# Interface mutations in an antibody Fv directed at a fungal BolA protein

The target was a BolA protein from Tremellomycetes, possibly a single domain of it. The site spanned helical surfaces, an adjoining loop and a strand, and mixed hydrophobic and polar side chains with many lysines.

Target sequence: MDVDKTTLSVEQRMDQKLRSSLEIHHLEFVDTSGNCGMSYAVTIVSPNFAKKITLQRHKLVNQILAEEIAQLHAFSQKTLTPEQWEKEKTK

Starting Fv: VH: QVQLVQSGAEVKKPGSSVKVSCKASGYSFKDYDFHWVRQAPGQGLEWMGEIIPKIDDADYNQRFKGRVTITADESTSTAYMELSSLRSEDTAVYYCARDVDDGGHEYFIWGQGTLVTVSS VL: DIVMTQTPLSLSVTPGQPASISCRSSQSLVESDGNTYLHWYLQKPGQSPQLLIYEASNRASGVPDRFSGSGSGTDFTLKISRVEAEDVGVYYCMQNFDLPLTFGQGTKLEIK

All structures and binding effects described here were computed, and none was measured. Numbering is sequential along each chain. Binder residues carry the prefix HC (heavy chain) or LC (light chain), and unprefixed residues belong to the target.

Initially, CDR-H2 faced the stretch from Gln77 to Lys91, while CDR-L3 lay against Lys51, Lys52 and Ile53. Each variant was made from, and compared with, the best design so far, termed the template.

## HC I55F and HC E106D

HC Ile55 rested against Lys78, Leu80 and Gln84, while HC Glu106 grazed Ile53 and Leu55. The predicted change in binding was a decrease. HC Phe55 gained a backbone hydrogen bond to Lys91 but left Gln84, and HC Asp106 formed a salt bridge with Lys59. A poorer fit of the ring may have outweighed these gains.

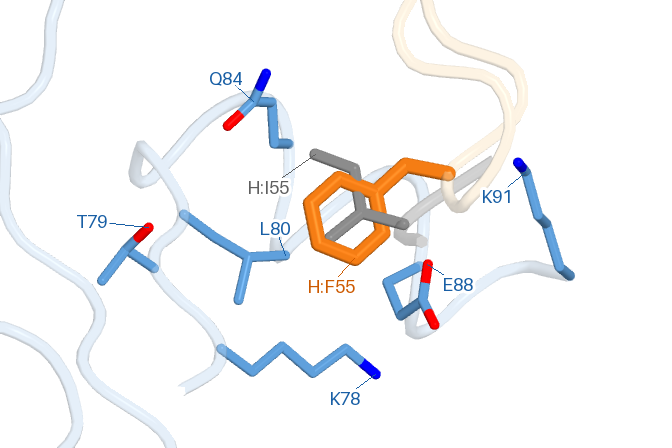
HC I55F beside Lys78, Leu80, Gln84 and Lys91, with the old side chain gray, the new one orange and target residues blue. In every panel, a dashed line is a polar contact in that particular model; a bond that most other predictions lack is treated as absent in the text.

## HC D56I and HC D57G

HC Asp56 paired with Lys91, and HC Asp57 paired with Lys87 and hydrogen-bonded to Gln84. With these mutations, the Fv was predicted to bind far worse. The pose shifted, HC Ile56 only brushed Lys91, and HC Gly57 made no lasting contact. The carboxylates had probably helped anchor CDR-H2 to these lysines.

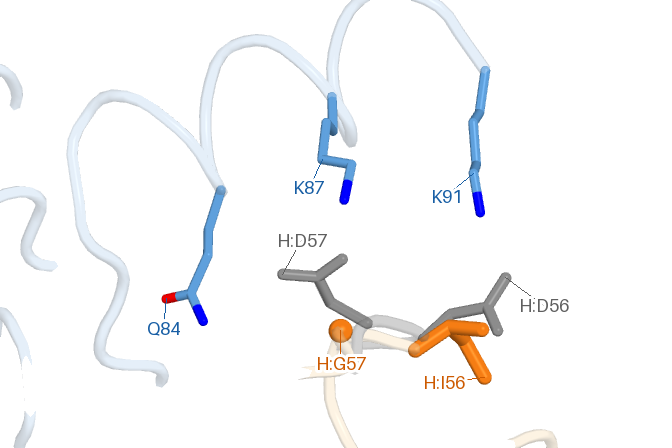
HC D56I and HC D57G with Gln84, Lys87 and Lys91.

## HC K54T, HC I55Q and HC D102W

HC Lys54 hydrogen-bonded to the Gln77 backbone, HC Ile55 covered the Leu80 patch, and HC Asp102 skimmed Leu55. Next to the template, modelled binding was far weaker. No reliable complex emerged, so the cause remained uncertain, although polar glutamine may have suited Leu80 poorly.

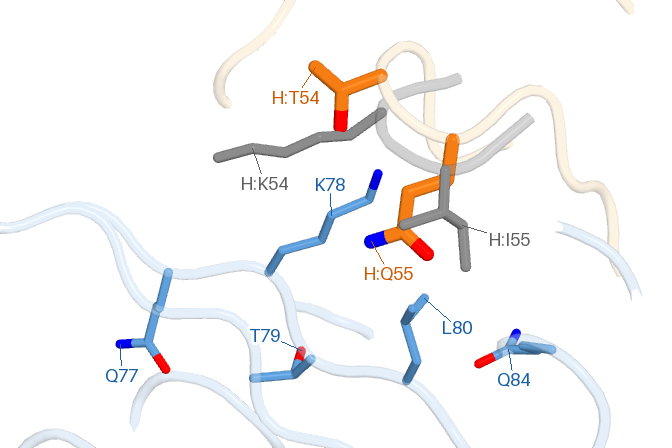
HC I55Q and HC K54T near Gln77, Lys78, Leu80 and Gln84.

## HC D57K and LC D33E

HC Asp57 engaged Gln84 and Lys87, whereas LC Asp33 scarcely reached Lys59 and Gln63. This variant was expected to bind far worse. It could not be placed with confidence, but repulsion between HC Lys57 and Lys87 was a plausible contributor.

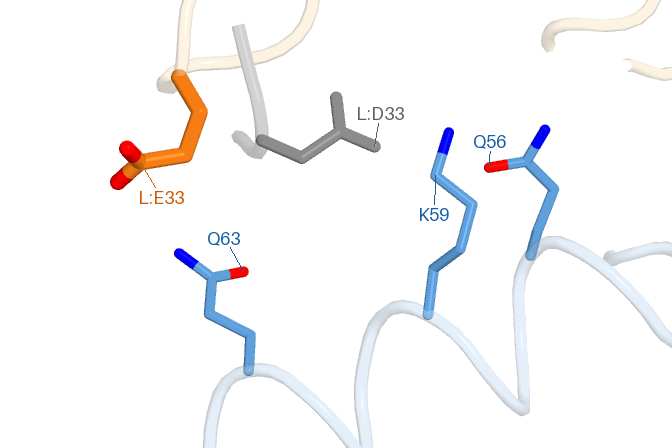
LC D33E, overlaid on the template's pose, with Gln56, Lys59 and Gln63.

## HC D33I and LC L99K

HC Asp33 hydrogen-bonded to Thr54, and LC Leu99 lay against Lys51 and Ile53, sharing a backbone hydrogen bond with the former. The computed effect was a large decrease in binding, with no dependable pose. Removing the partner of Thr54 or adding positive charge beside Lys51 could each have contributed.

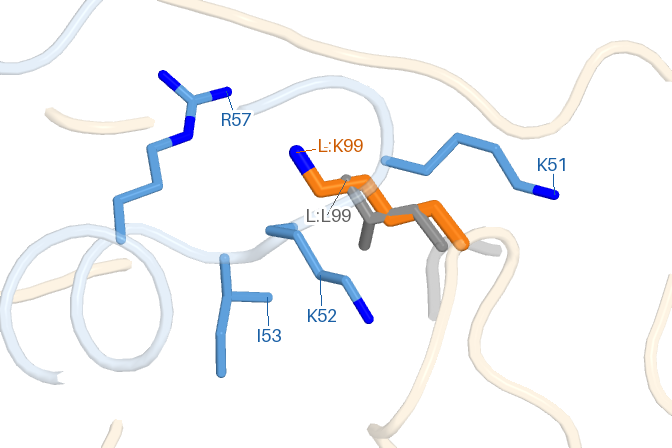
LC L99K, overlaid on the template's pose, with Lys51, Lys52 and Ile53.

## HC Y32G and HC D99E

Neither HC Tyr32 nor HC Asp99 touched the target consistently. With both replaced, the Fv was predicted to bind better, and it became the template. HC Glu99 reached Ile53 and Leu55, HC Asp33 settled against Thr54, and HC Gly32 stayed out of contact. Glutamate's extra methylene probably supplied the reach, although glycine may also have let CDR-H1 adjust.

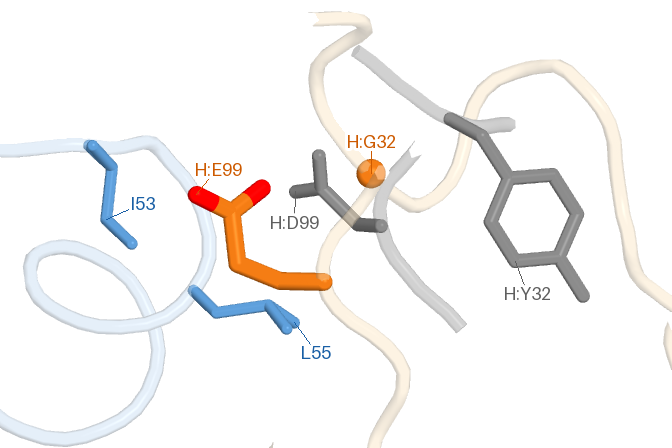
HC D99E and HC Y32G with Ile53 and Leu55.

## HC I52T, HC E99F and LC N96Q

HC Glu99 sat against Ile53 and Leu55. HC Ile52 grazed Thr54, Arg57 and Gln84, and LC Asn96 grazed Ile53 and Gln56. Relative to the template, predicted binding was weaker. HC Phe99 kept only Leu55 and HC Thr52 merely brushed Thr54, although LC Gln96 engaged Ile53 and Gln56 more closely. A rigid ring perhaps fitted less well than flexible glutamate.

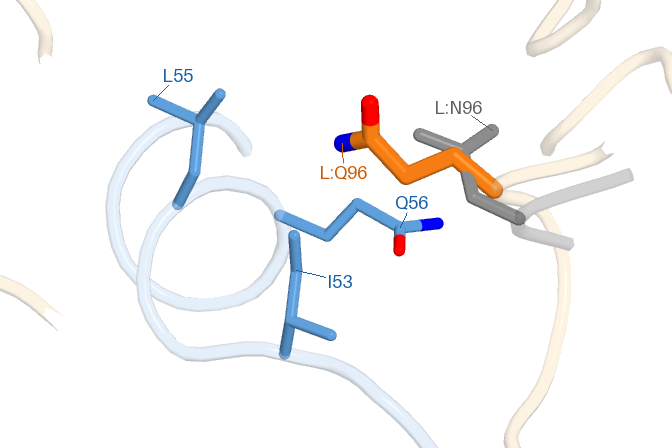
LC N96Q with Ile53, Leu55 and Gln56.

## HC D31N, LC N96T and LC L99V

HC Asp31 lightly touched Leu55, LC Asn96 skirted Ile53 and Gln56, and LC Leu99 met Lys51 and Ile53. The variant was expected to bind better, and all three mutations were carried forward. LC Val99 kept its Lys51 contacts but left Ile53, LC Thr96 remained marginal, and HC Asn31 was disengaged. Elsewhere, HC His35 met Ile53, HC Tyr107 met Leu55, and HC Glu99 hydrogen-bonded to the Leu55 backbone, while HC Ile55 left Lys78. The smaller valine may have let this region settle toward the heavy chain.

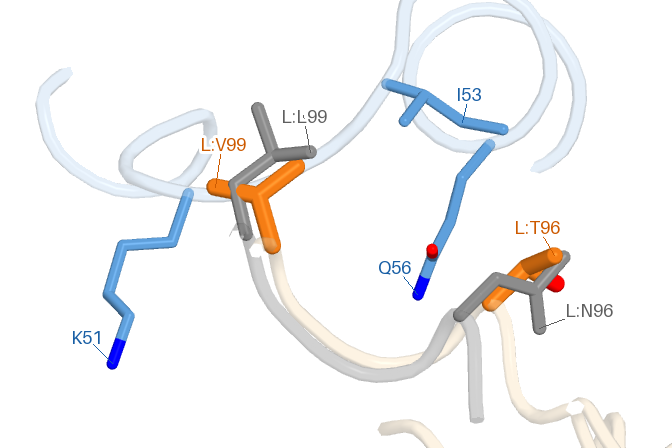
LC L99V and LC N96T beside Lys51, Ile53 and Gln56.

## HC H35W, HC I52T and HC D56Q

HC His35 leaned on Ile53, HC Ile52 skimmed Thr54, Arg57 and Gln84, and HC Asp56 now only grazed Lys91. The predicted change was a large loss of binding. HC Thr52 hydrogen-bonded to Thr54, but HC Trp35 hardly reached Ile53, HC Gln56 was disengaged, and HC Tyr107 left Leu55 and Lys59. The bulky indole may have disturbed the surrounding fit.

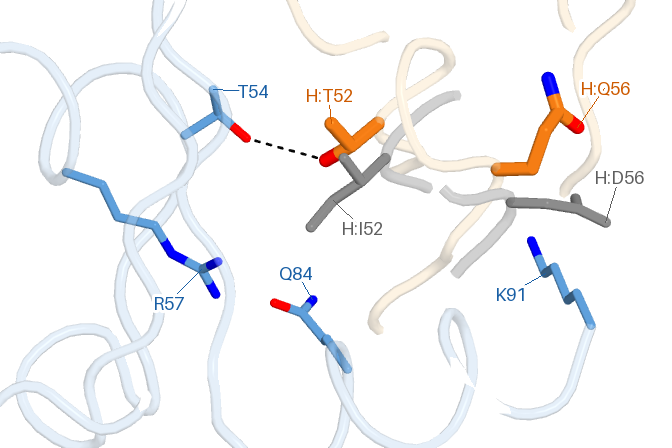
HC I52T and HC D56Q with Thr54, Arg57, Gln84 and Lys91.

## HC E50D, HC I55T and HC G104M

HC Ile55 covered Leu80 and Gln84, with its backbone bonded to Lys91. HC Glu50 brushed Ile53, and HC Gly104 had no stable contact. Once mutated, the Fv was modelled to bind far worse. HC Thr55 only grazed Leu80 and Glu88, while the other two positions gained nothing. Lost hydrophobic packing at Leu80 was a likely contributor.

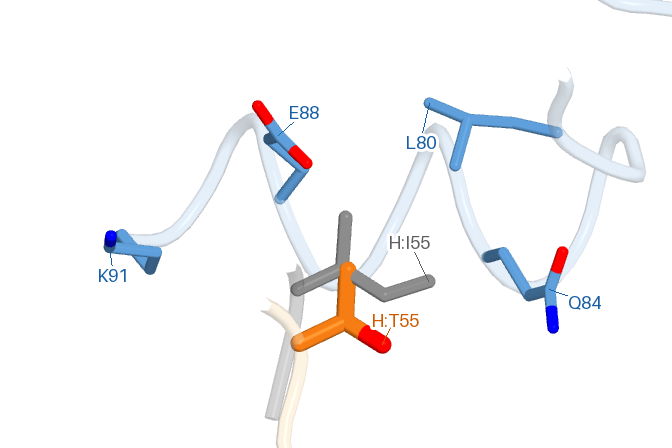
HC I55T near Leu80, Gln84, Glu88 and Lys91.

## HC D33G, HC I55D and LC V99I

HC Asp33 hydrogen-bonded to the side chain and backbone of Thr54, HC Ile55 covered Leu80 and Gln84, and LC Val99 held Lys51. Compared with the template, computed binding was far weaker. LC Ile99 added packing with Lys52 and Ile53, and HC Glu50 took over bonding to Thr54, which HC Gly33 could not reach. However, HC Asp55 touched only Lys78, and HC Asp57 lost Gln84 and Lys87, suggesting that CDR-H2 had loosened.

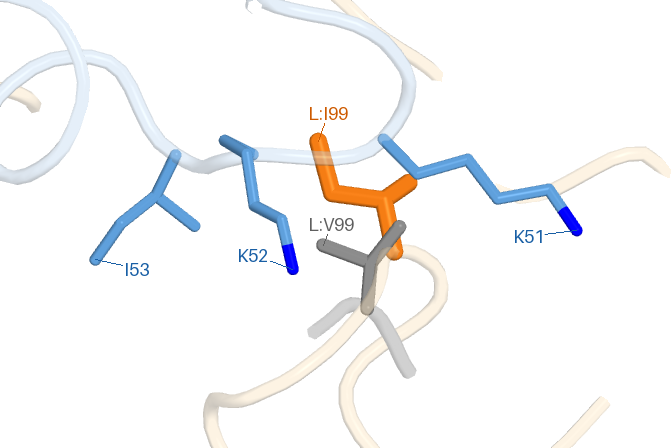
LC V99I with Lys51, Lys52 and Ile53.

## HC D56Y and LC Y37R

HC Asp56 grazed Lys91, and LC Tyr37 lay against Gln56 and Lys59. This variant was expected to bind worse. HC Tyr56 remained peripheral, while LC Arg37 hydrogen-bonded to Gln56 but left Lys59, as did HC Tyr107. Arginine's positive charge may have been unfavorable near that lysine.

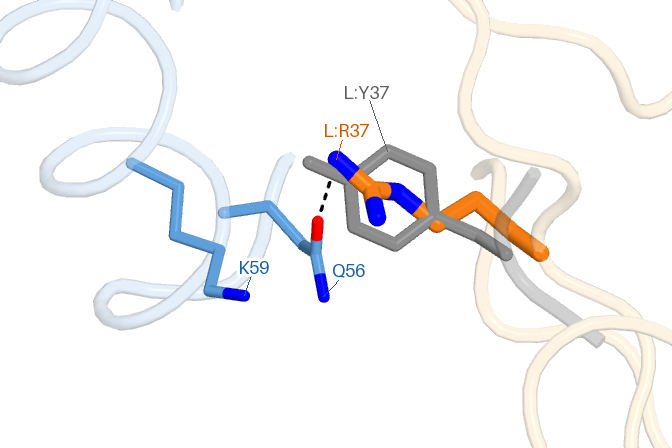
LC Y37R beside Gln56 and Lys59.

## HC N31D, LC D33N and LC A56V

LC Asp33 touched Leu60 and bonded to Gln63 through its backbone, whereas HC Asn31 and LC Ala56 had no stable contacts. With these mutations, the Fv was predicted to bind better, and it became the template. The restored HC Asp31 met His58, and LC Asn33 packed against Leu60 and Gln63 and hydrogen-bonded to the latter. LC Val56 stayed out of contact. An amide, able to both donate and accept hydrogen bonds, plausibly suited Gln63, although its effect was not isolated.

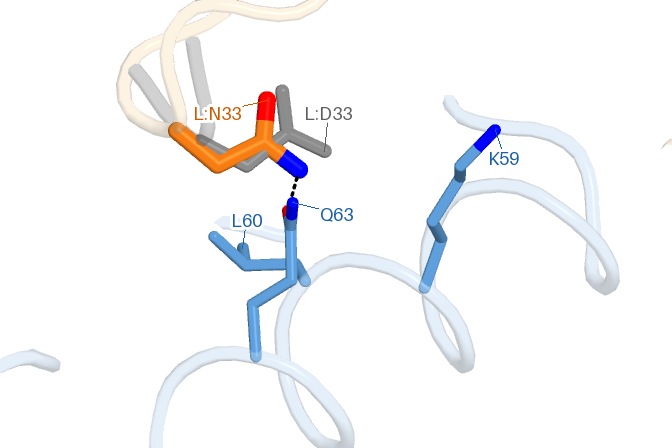
LC D33N with Lys59, Leu60 and Gln63.

## HC D31A, HC I55W and HC E99R

HC Asp31 touched His58, HC Ile55 spanned Lys78, Leu80 and Gln84, and HC Glu99 engaged Ile53 and Leu55. The computed effect was a steep decrease in binding, and the pose was uncertain. Arginine could not replace glutamate as an acceptor for the Leu55 backbone, and tryptophan may have been too large.

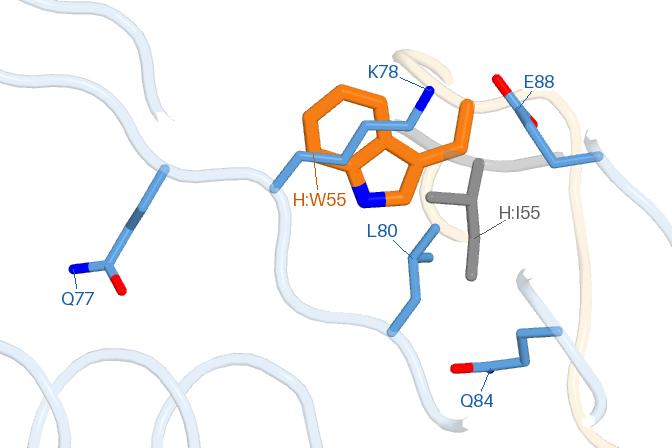
HC I55W near Lys78, Leu80 and Gln84.

## HC E106L, LC Y37Q and LC V99W

HC Glu106 rested on Leu55, LC Tyr37 on Gln56, and LC Val99 on Lys51. With all three replaced, the Fv was predicted to bind far worse. No trustworthy pose was available to explain this, though tryptophan might have crowded the Lys51 loop.

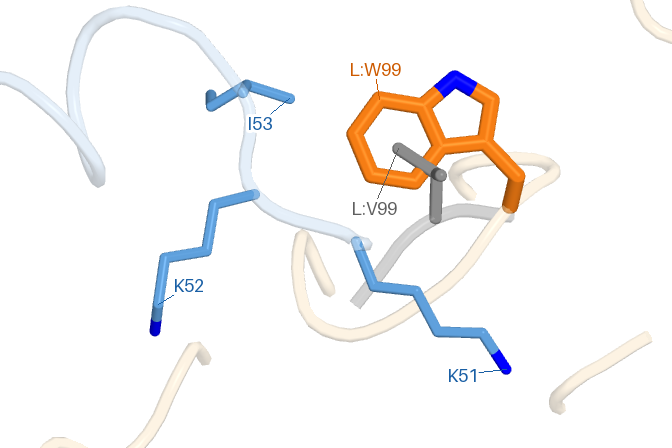
LC V99W beside Lys51, Lys52 and Ile53.

## HC I55Y, HC E99S and LC D98Y

HC Ile55 covered the Leu80 patch, HC Glu99 engaged Ile53 and Leu55, and LC Asp98 formed salt bridges with Lys51 and Lys52. Against the template, modelled binding was far weaker. HC Tyr55 retained only Lys78, HC Ser99 lost contact, and LC Tyr98 touched both lysines without pairing their charges. Hydrogen bonds to Thr54 and Gln77 also disappeared, suggesting cumulative damage.

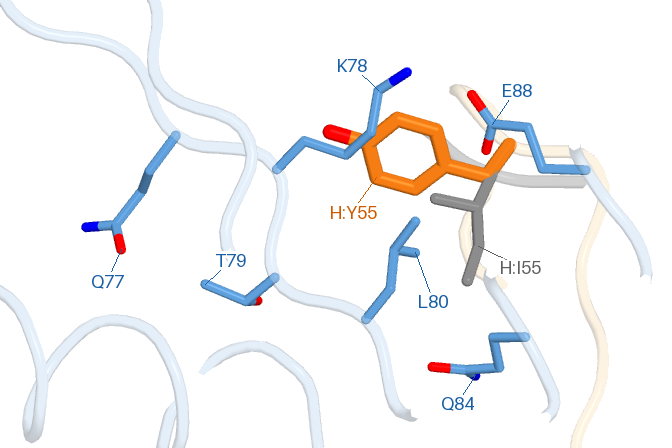
HC I55Y with Gln77, Lys78, Leu80 and Gln84.

## HC D31S, HC E99M and LC Y37N

HC Asp31 met His58, HC Glu99 bonded to the Leu55 backbone, and LC Tyr37 lay on Gln56. The variant was expected to bind far worse. HC Met99 preserved packing with Ile53 and Leu55 but not the hydrogen bond, HC Ser31 disengaged, and LC Asn37 scarcely reached Gln56. Both the missing acceptor and the missing ring may have mattered.

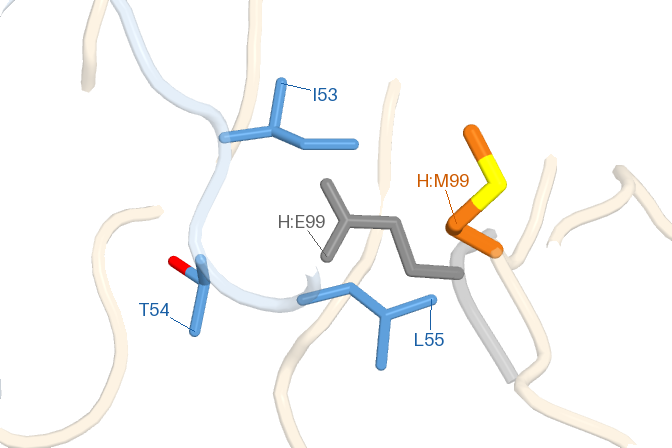
HC E99M with Ile53, Thr54 and Leu55.

## The final design and the target's preferences

The best design was the variant made with HC N31D, LC D33N and LC A56V, which was predicted to bind far better than the starting Fv. Its net mutations were HC Y32G, HC D99E, LC D33N, LC A56V, LC N96T and LC L99V.

Final Fv: VH: QVQLVQSGAEVKKPGSSVKVSCKASGYSFKDGDFHWVRQAPGQGLEWMGEIIPKIDDADYNQRFKGRVTITADESTSTAYMELSSLRSEDTAVYYCAREVDDGGHEYFIWGQGTLVTVSS VL: DIVMTQTPLSLSVTPGQPASISCRSSQSLVESNGNTYLHWYLQKPGQSPQLLIYEVSNRASGVPDRFSGSGSGTDFTLKISRVEAEDVGVYYCMQTFDVPLTFGQGTKLEIK

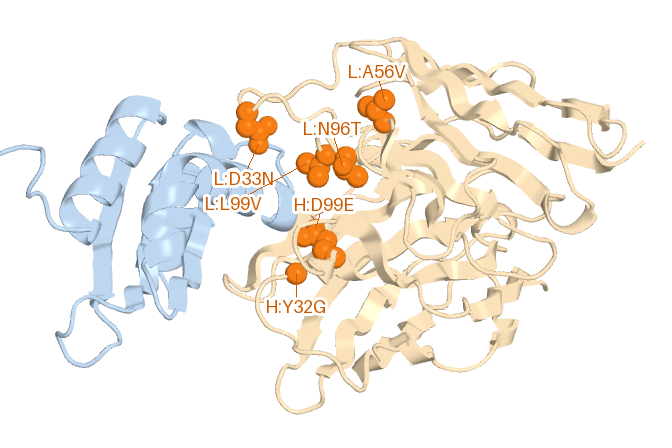
The final complex, with the target pale blue, the binder pale orange and side chains that differ from the start as orange spheres.

Because mutations always came in groups, preferences at single positions remained inferences. The predictions favored acidic side chains opposite the target's lysines: HC Asp57 at Lys87, LC Asp98 at Lys51 and Lys52, LC Glu31 at Lys52, and LC Glu55 at Lys59. Centrally, they favored hydrogen-bond acceptors of suitable length, with HC Asp33 meeting Thr54 and HC Glu99 reaching the Leu55 backbone, while HC His35 packed against Ile53.

Around these, they favored aliphatic HC Ile55 over Leu80, compact LC Val99 beside Lys51, aromatic LC Tyr37 on Gln56, and the amide of LC Asn33 at Gln63. They argued against adding positive charge near this basic surface, removing the anchoring carboxylates, introducing tryptophan at packed positions, and placing polar or aromatic residues at HC position 55.